# Designing a minibinder against a Shewanella YchJ family protein

The target is a YchJ family protein from Shewanella.

Target sequence: MMNPNIDPTRPCPCCSLKTYNDCCQPLHLGVKALNPEQLMRSRFSAFYLGLFAYLIDTHHKNYLFDLTQQTLSDGPQPHWLTLDVISSNVIGDQGTVTFQAWFRDNKSNALDAIHEYSNFIKENGRWYYTDGVQKDPVYPKRNALCVCGSSKKFKQCCL

Starting binder sequence: MKLKEILKLDLEEFKEFLKDAEPYENKEVPQSKIGFFSLYDPKKKITYHVFIFGYKEENTLNLLIRVRKISSGKEKSTEYTMYAIKVDKN

Structure prediction before any mutation:
């Protein structure tokens, strides 16, 4: 569901260093992703902004099982922090993206990440997310910048 | 038990649900993430992040349940276990 009050000039939630209107917003409005990384960034921004229909529409139907936008909207809403895209690859109509998506639990405020090697396929000219291999989070070193997006060191912010 | 019901379990119900689950050791198999919920034990100060994944094998829906324990007391730690459970399709 698109929230019409989203400031298009805000920094894009996907951490690309572009504004939303120059990064993920066109994809949320119907522009096709050029590659799996762009799709993955737009999906993180959709989680961040609560655009659950977009998440269902960009997940390949054979990999959705029982997931619906109602399931997503009724579920817990973590406080999403930042996205770190580690690598990506495209061979023909198949692609992969490795990323860490950081969040805090909405009850306990515990810091966690989705660390995933994700698969993508292109069908009828559109990229879709399918599935992925789960990996353990790799936390920043104590003196590195915090994953919350502040300019503070990890040890002085989210450690 | 249906996926919708699993996603609504509280901590004690979840512990009972996992009682008969089989540990799953193959971490290299791709999975479709189809659910997430969290549970908090305030006495032990442990957060459980529970990720639900699906895959088809033969004619059954198989769930993989990844549980991450996050301690927040003086002994901070993070660990996880994965389980395989066969469930009815909803």
């Amino acid at each position: 569901m698109m929230n019409p009050n989203i400031d298009p000039t805000r920094p894009c939630p996907c951490c690309s260093l572009k504004t939303y209107n120059d990064c993920c917003q066109p994809l949320h409005l119907g522009v096709k992703a050029l590659n799996p990384e762009q799709l993955m960034r737009s999906r993180f921004s959709a989680f961040y902004l609560g655009l659950f229909a977009y998440l269902i529409d960009t997940h390949h139907k054979n990999y959705l099982f029982d997931l619906t936008q109602q399931t997503l909207s009724d579920g817990p809403q973590p406080h999403w922090l930042t996205l770190d895209v580690i690598s990506s690859n495209v061979i023909g109509d198949q692609g992969t993206v490795t990323f860490q998506a950081w969040f805090r639990d909405n009850k306990s405020n515990a810091l966690d990440a989705i660390h995933e090697y994700s698969n993508f396929i292109k069908e009828n000219g559109r990229w879709y997310y399918t599935d992925g291999v789960q990996k353990d989070p790799v936390y920043p070193k104590r003196n590195a910048l915090c994953v919350c997006g502040s300019s503070k060191k990890f040890k002085q912010c989210c450690l | 038990m249906k996926l919708k019901e699993i996603l609504k379990l509280d901590l004690e119900e979840f512990k009972e649900f996992l009682k008969d689950a089989e540990p799953y050791e193959n971490k290299e198999v791709p999975q479709s993430k189809i659910g997430f919920f969290s549970l908090y034990d305030p006495k032990k100060k442990i957060t459980y992040h529970v990720f639900i994944f699906g895959y088809k094998e033969e004619n059954t829906l198989n769930l993989l349940i990844r549980v991450r324990k996050i301690s927040s007391g003086k002994e901070k730690s993070t660990e996880y276990t994965m389980y395989a459970i066969k469930v009815d399709k909803n």

Every structure and every effect on binding described here comes from computation, not experiment.

## Candidate 1

Q: I'm worried that H to Y at position 49 and R to H at position 66 might wreck binding. Should I be?

A: Yes, binding is predicted to worsen greatly. In the starting binder, H49 hydrogen-bonds to target D105 and D112. Y49 still rests against both but bonds only to the backbone of D105. Binder R66 forms a salt bridge with target D136 and a hydrogen bond to the K135 backbone, and the shorter H66 loses both. Either mutation could be responsible, and neither is kept.

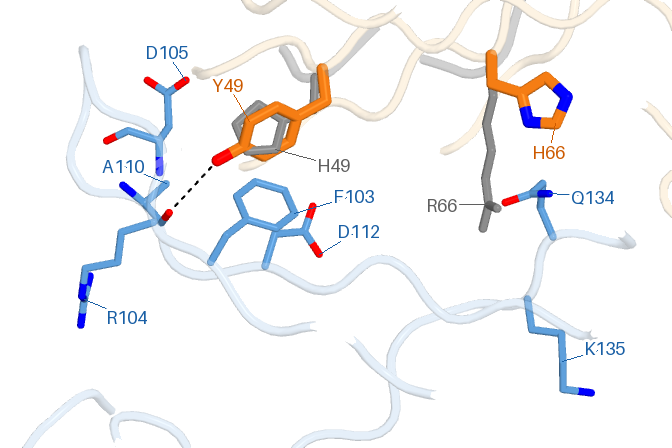
H to Y at position 49 and R to H at position 66 near target D105, D112 and K135, with old side chains gray, new ones orange and target residues blue. Throughout, dashed lines are the polar contacts of just the one model drawn; the discussion ignores those that don't recur across predictions.

## Candidate 2

Q: What is the verdict on Q to E at position 31 with R to L at position 68?

A: Strongly detrimental, by prediction. In the parent, the best design so far, Q31 pairs backbone to backbone with target G132, and R68 forms a salt bridge with target D112. The candidate cannot be placed reliably on the target, so its contacts are unknown. Adding a negative charge and removing a positive one may suit this acidic surface poorly. The parent stays.

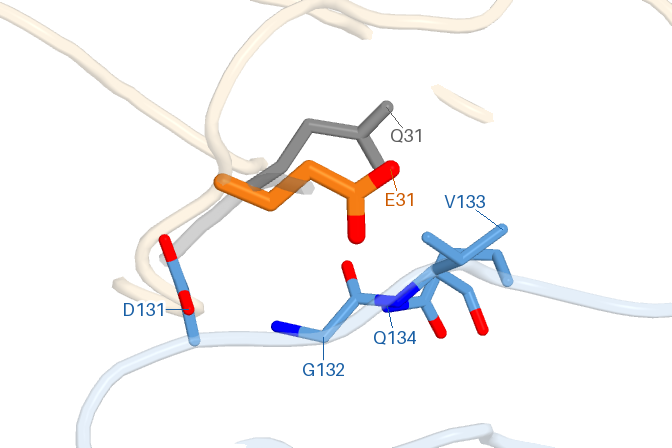
Q to E at position 31, overlaid on the parent's pose beside target D131, G132 and Q134.

## Candidate 3

Q: Does K to Y at position 33 give enhanced predicted affinity over the parent?

A: Yes, enhanced. Binder K33, on the first strand, forms a salt bridge with target E116. Y33 gives that up and settles against target F47 and I114. Covering these hydrophobic side chains with an aromatic ring is probably worth more than the charge pair, which competes with water. This candidate becomes the parent.

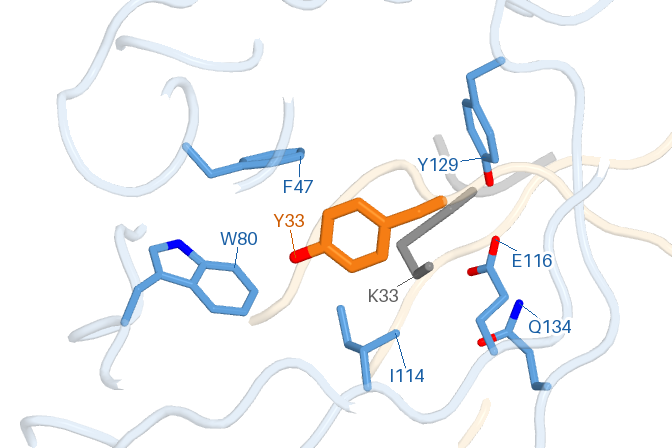
K to Y at position 33, with target F47, I114 and E116.

## Candidate 4

Q: Do F to R at position 53 and R to Y at position 68 cost us anything in predicted binding?

A: Yes, a great deal. Binder R53 keeps the phenylalanine's contact with target Q134 and adds a salt bridge to target E116. However, Y68 finds no stable partner, whereas R68 pairs with target D112 and hydrogen-bonds to target Y139. The new salt bridge may fail to replace the old one, though the two mutations cannot be judged separately. Both are dropped.

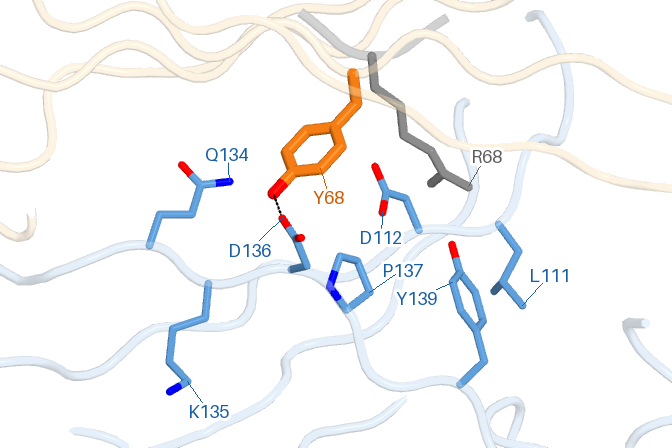
R to Y at position 68, with target D112, P137 and Y139.

## Candidate 5

Q: I'm worried that R to M at position 68 might wreck binding. Should I be?

A: Yes, binding is expected to worsen. Methionine is long and flexible like arginine, but uncharged and unable to donate a side-chain hydrogen bond. Binder M68 lies against target A110, and the links to target D112 and Y139 disappear. As the only mutation here, it suggests that this site needs a polar tip as well as reach. R68 stays.

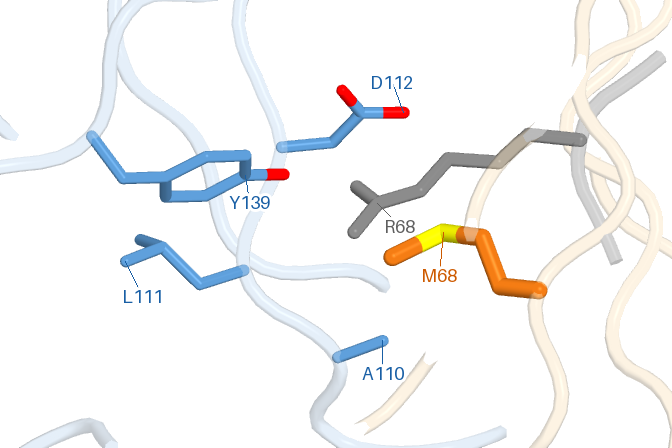
R to M at position 68, with the parent overlaid on the new pose near target A110, D112 and Y139.

## Candidate 6

Q: What is the verdict on Y to V at position 33 with G to M at position 54?

A: Detrimental, as modelled. Binder V33 loses the tyrosine's contacts with target F47 and I114 and only grazes target H59 and L67. Binder M54 leans on target F65, which the glycine hardly reaches. Valine is plausibly too small to cover the hydrophobic patch, although M54 may share the blame. The parent is unchanged.

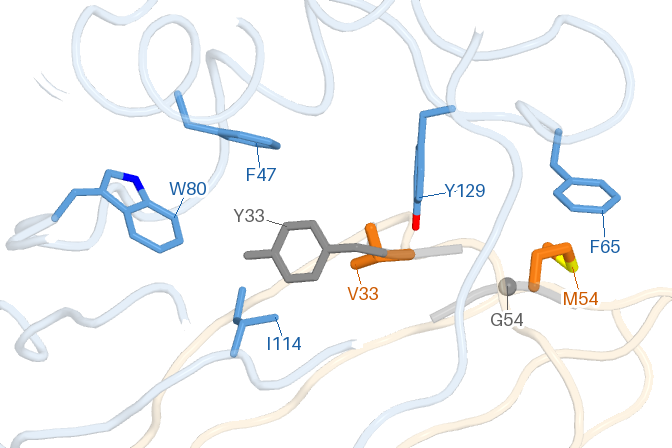
Y to V at position 33 and G to M at position 54, with target F47, F65 and I114.

## Candidate 7

Q: Does S to A at position 38 with R to Q at position 68 give enhanced predicted affinity over the parent?

A: No, comparable. Binder A38 loses the serine's hydrogen bonds to target D105 and K107 but still touches both. Binder Q68 replaces the salt bridge to target D112 with a hydrogen bond. Set beside the methionine result, this suggests that a polar link to D112 may suffice without a charge, unless A38 is masking a loss. Neither mutation is carried forward.

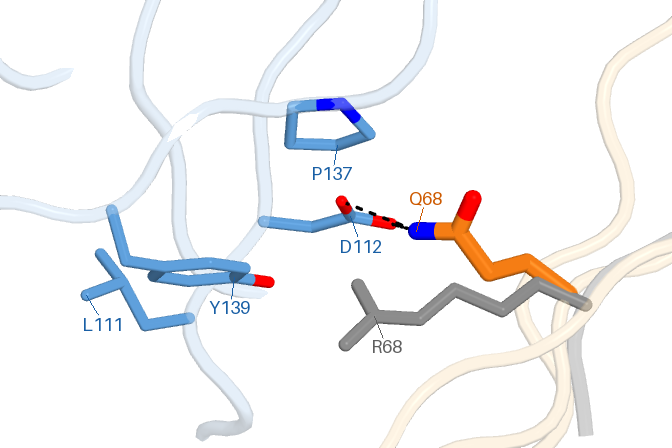
R to Q at position 68, with target D112, P137 and Y139.

## Candidate 8

Q: Do Q to M at position 31 and T to S at position 78 cost us anything in predicted binding?

A: Yes, binding is computed to weaken. Binder M31 preserves both the backbone pairing with target G132 and the contact with target Q134. The clearer change is on the binder's fourth strand, where T78 rests on target P137 and Y139 and S78 has no lasting contact. Threonine's extra methyl group and preference for strands may matter, but that mutation is not tested alone. The parent stays.

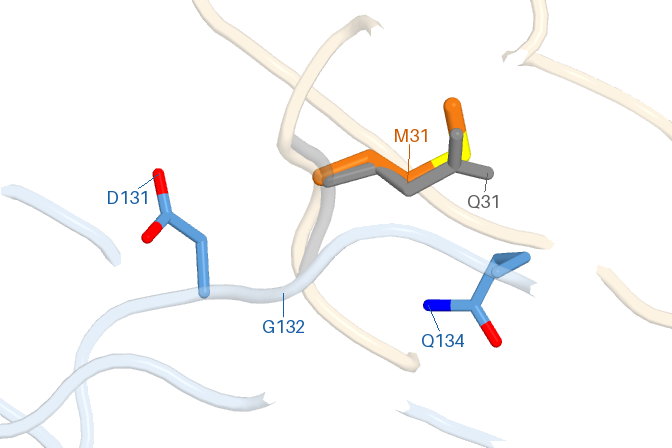
Q to M at position 31, with target D131, G132 and Q134.

## Candidate 9

Q: I'm worried that I to L at position 34 and N to Y at position 62 might wreck binding. Should I be?

A: No, they are predicted to enhance it. Binder I34 only skims target L67 and L72, while L34 fits against target F65 and L67. Binder Y62 brushes F65, where N62 has no regular partner. Nearby, binder L3 gains a backbone hydrogen bond to target D66 and a contact with target T71. Leucine branches farther from the backbone and may fit this hydrophobic loop better, but the credit belongs to the pair. Both mutations enter the parent.

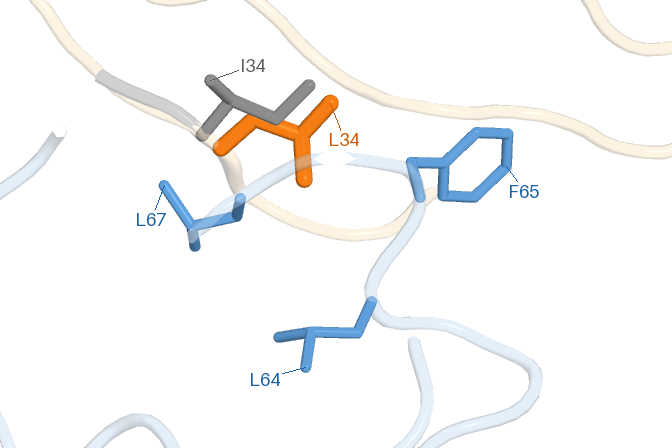
I to L at position 34, with target L64, F65 and L67.

## Candidate 10

Q: What is the verdict on K to R at position 56?

A: Neutral, by prediction. Binder K56 makes only glancing contact with target F65, and R56 does the same with target N62 and F65. The charge is conserved and neither side chain engages the target firmly, which likely explains the small consequence. The parent keeps K56.

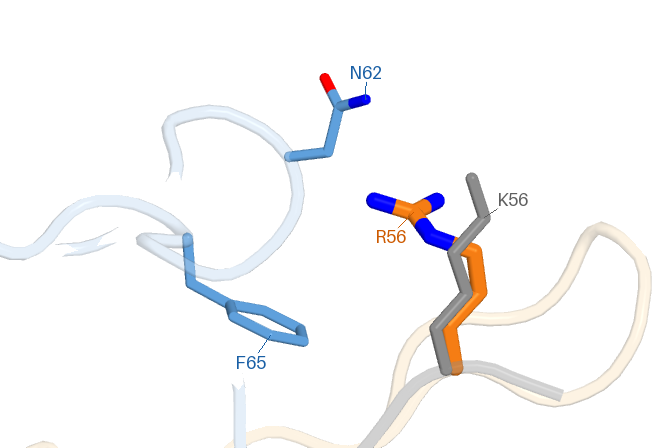
K to R at position 56, with target N62 and F65.

## Candidate 11

Q: Does L to W at position 3 give enhanced predicted affinity over the parent?

A: No, diminished. Binder L3, in the first helix, sits against target D66, L67 and T71, and its backbone hydrogen-bonds to D66. W3 keeps the L67 contact and bonds to the backbone of target F65, but loses D66 and T71. Binder L34 also parts from target L67. The bulky ring may disturb a cluster that leucine fits well, so L3 remains.

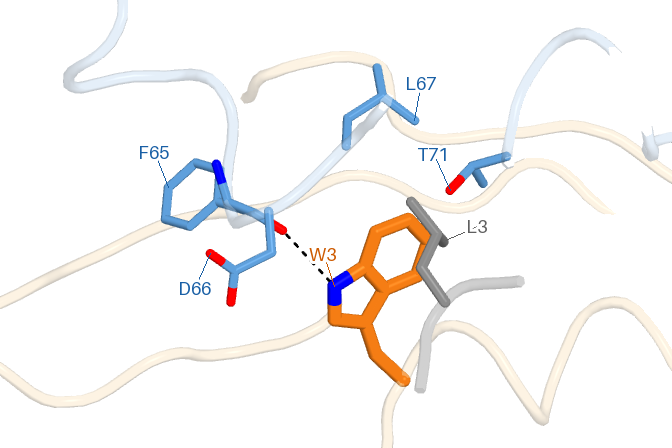
L to W at position 3, with target F65, D66, L67 and T71.

## Candidate 12

Q: Do L to I at position 3 and S to Q at position 32 cost us anything in predicted binding?

A: Yes, the modelled binding is weaker. Binder I3 still touches target D66 and T71 but loses target L67 and the hydrogen bond to D66. Binder Q32 spreads across target H59, Y63, F65 and D131, yet lacks the serine's hydrogen bonds to the backbones of target Y63 and T130. Broader contact seems a poor substitute for well-placed bonds, though either mutation could be at fault. Neither is kept.

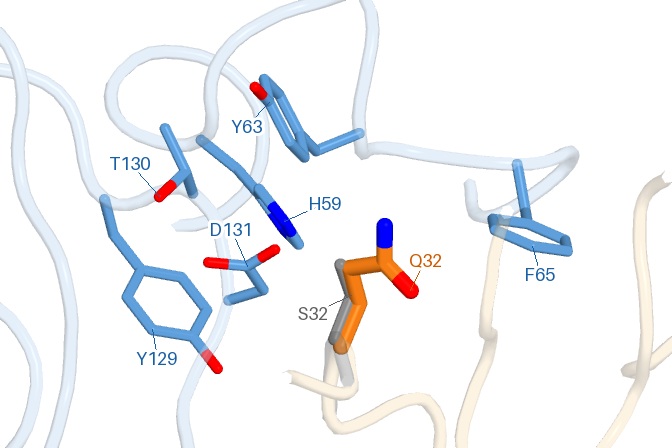
S to Q at position 32, with target H59, Y63, F65, T130 and D131.

## Candidate 13

Q: I'm worried that L to I at position 7 and F to Q at position 53 might wreck binding. Should I be?

A: Yes, binding is predicted to worsen. Binder I7, like the leucine, only grazes the region of target T71 and P76. Binder Q53 touches target Q134, as F53 does. Other contacts shift in both directions and offer no clear explanation. Isoleucine's weaker preference for helices or the loss of the aromatic ring could contribute. The parent stands.

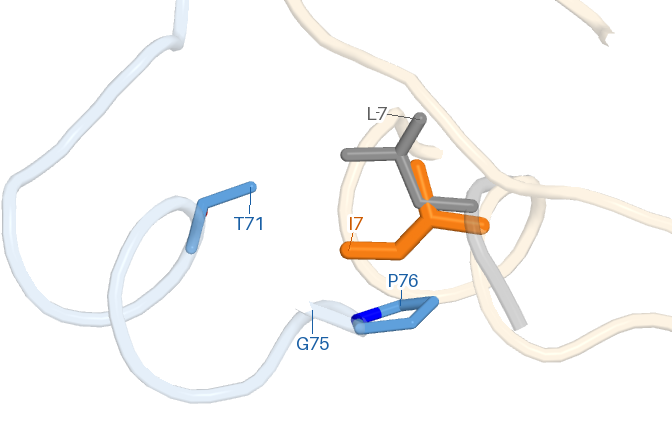
L to I at position 7, with target T71, G75 and P76.

## Candidate 14

Q: What is the verdict on P to K at position 30 with S to P at position 77?

A: Beneficial, as computed. Both sit in binder loops. K30 keeps the proline's contact with target D131 but gives up target G132 and V133. P77 rests on target D112, whereas S77 has no consistent partner. Binder H49 also gains a hydrogen bond to target S108. Lysine may suit the acidic surroundings, though no salt bridge appears, and proline may steady its loop. Their contributions cannot be separated, and both join the parent.

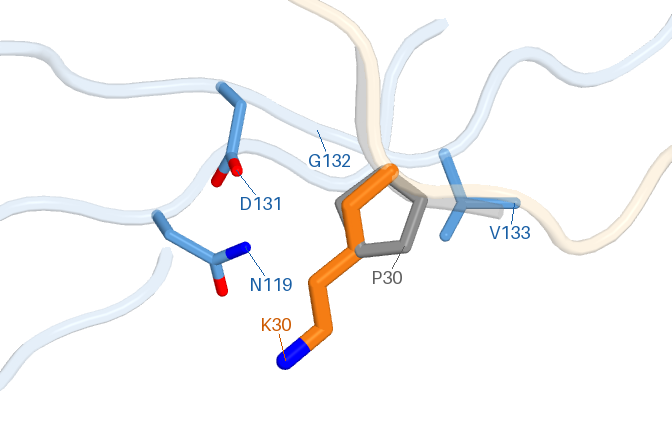
P to K at position 30, with target D131, G132 and V133.

## Candidate 15

Q: Does I to L at position 70 with Y to P at position 80 give enhanced predicted affinity over the parent?

A: No, comparable. Binder L70 covers target A110 just as the isoleucine does. Binder P80 loses the tyrosine's contact with target P137 and only skims target D136. That aspartate gains a salt bridge with binder R66 but also comes close to the like charge of binder E79, so gains and losses may cancel. The parent is retained.

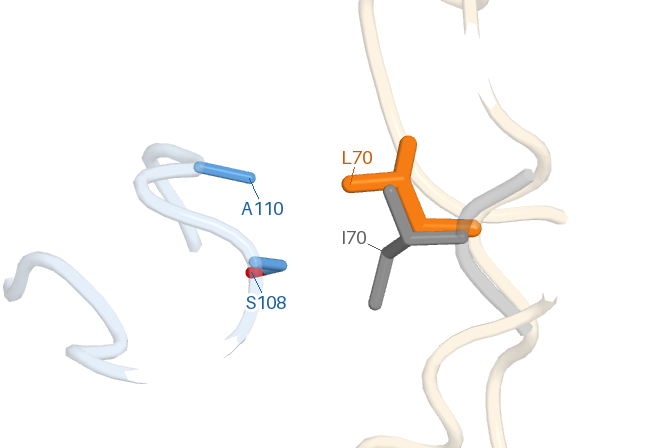
I to L at position 70, with target S108 and A110.

## Candidate 16

Q: Does F to Y at position 36 cost us anything in predicted binding?

A: No cost; the prediction holds about level. Binder Y36 keeps the ring against target P78 and F103, and its hydroxyl adds a hydrogen bond to target D105. That bond may do little more than replace bonds to water. With no clear gain, F36 stays.

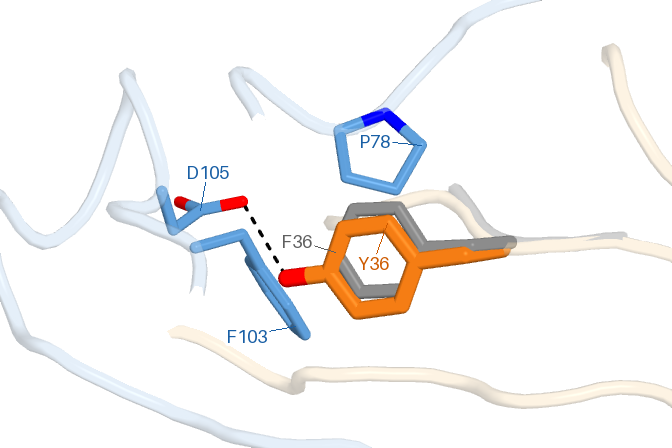
F to Y at position 36, with target P78, F103 and D105.

## Candidate 17

Q: I'm worried that Y to A at position 80 might wreck binding. Should I be?

A: No, it is predicted to leave binding much as it is. Binder Y80 lies against target P137, and A80 makes no persistent contact. Together with the proline result, this suggests that the ring contributes little here. The parent keeps Y80.

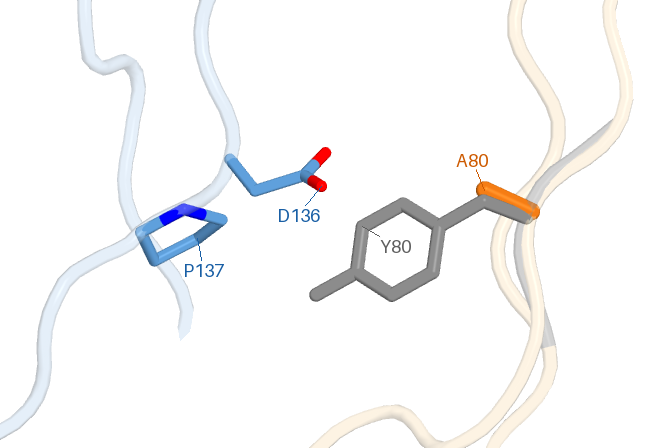
Y to A at position 80, with target D136 and P137.

## The best design and what the target favors

Candidate 14 is the best overall, with a confidently modelled interface and far better predicted binding than the start. It carries K to Y at position 33, I to L at position 34, N to Y at position 62, P to K at position 30 and S to P at position 77.

Final binder sequence: MKLKEILKLDLEEFKEFLKDAEPYENKEVKQSYLGFFSLYDPKKKITYHVFIFGYKEENTLYLLIRVRKISSGKEKPTEYTMYAIKVDKN

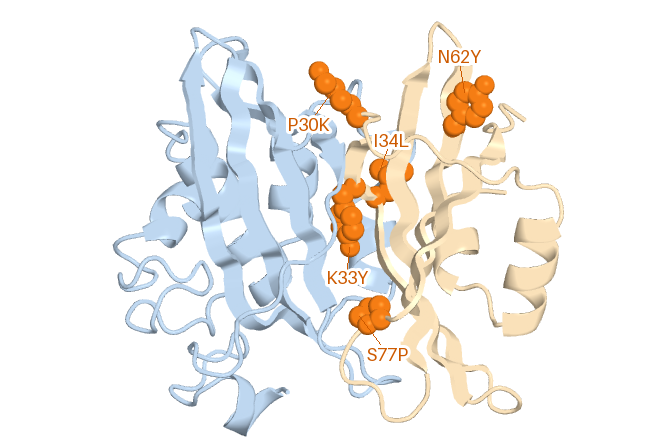
The whole final complex, with the target pale blue, the binder pale orange and the side chains that differ from the start shown as orange spheres.

The predictions favor a binder strand that pairs with the target's backbone, through Q31 to target G132 and Y33 to target Y129, and covers the hydrophobic patches alongside. The best-supported gain is an aromatic ring at binder position 33 over target F47 and I114. Leucines at positions 3 and 34 suit the target's F65 to L67 loop, and either F or Y serves at position 36, against target P78 and F103.

Polar sites appear to need a precise fit. Position 68 favors a hydrogen-bond donor that reaches target D112, such as arginine or possibly glutamine. On evidence from paired mutations only, the predictions also favor keeping binder S32, H49, F53, R66 and T78 and adopting K30 and P77. Positions 56, 70 and 80 tolerate the substitutions tried.

The predictions argue against a hydrophobic replacement at position 68, a bulky ring at position 3 and, less certainly, a small side chain at position 33. An added salt bridge or hydrogen bond does not by itself improve predicted binding, especially when existing contacts are lost along the way.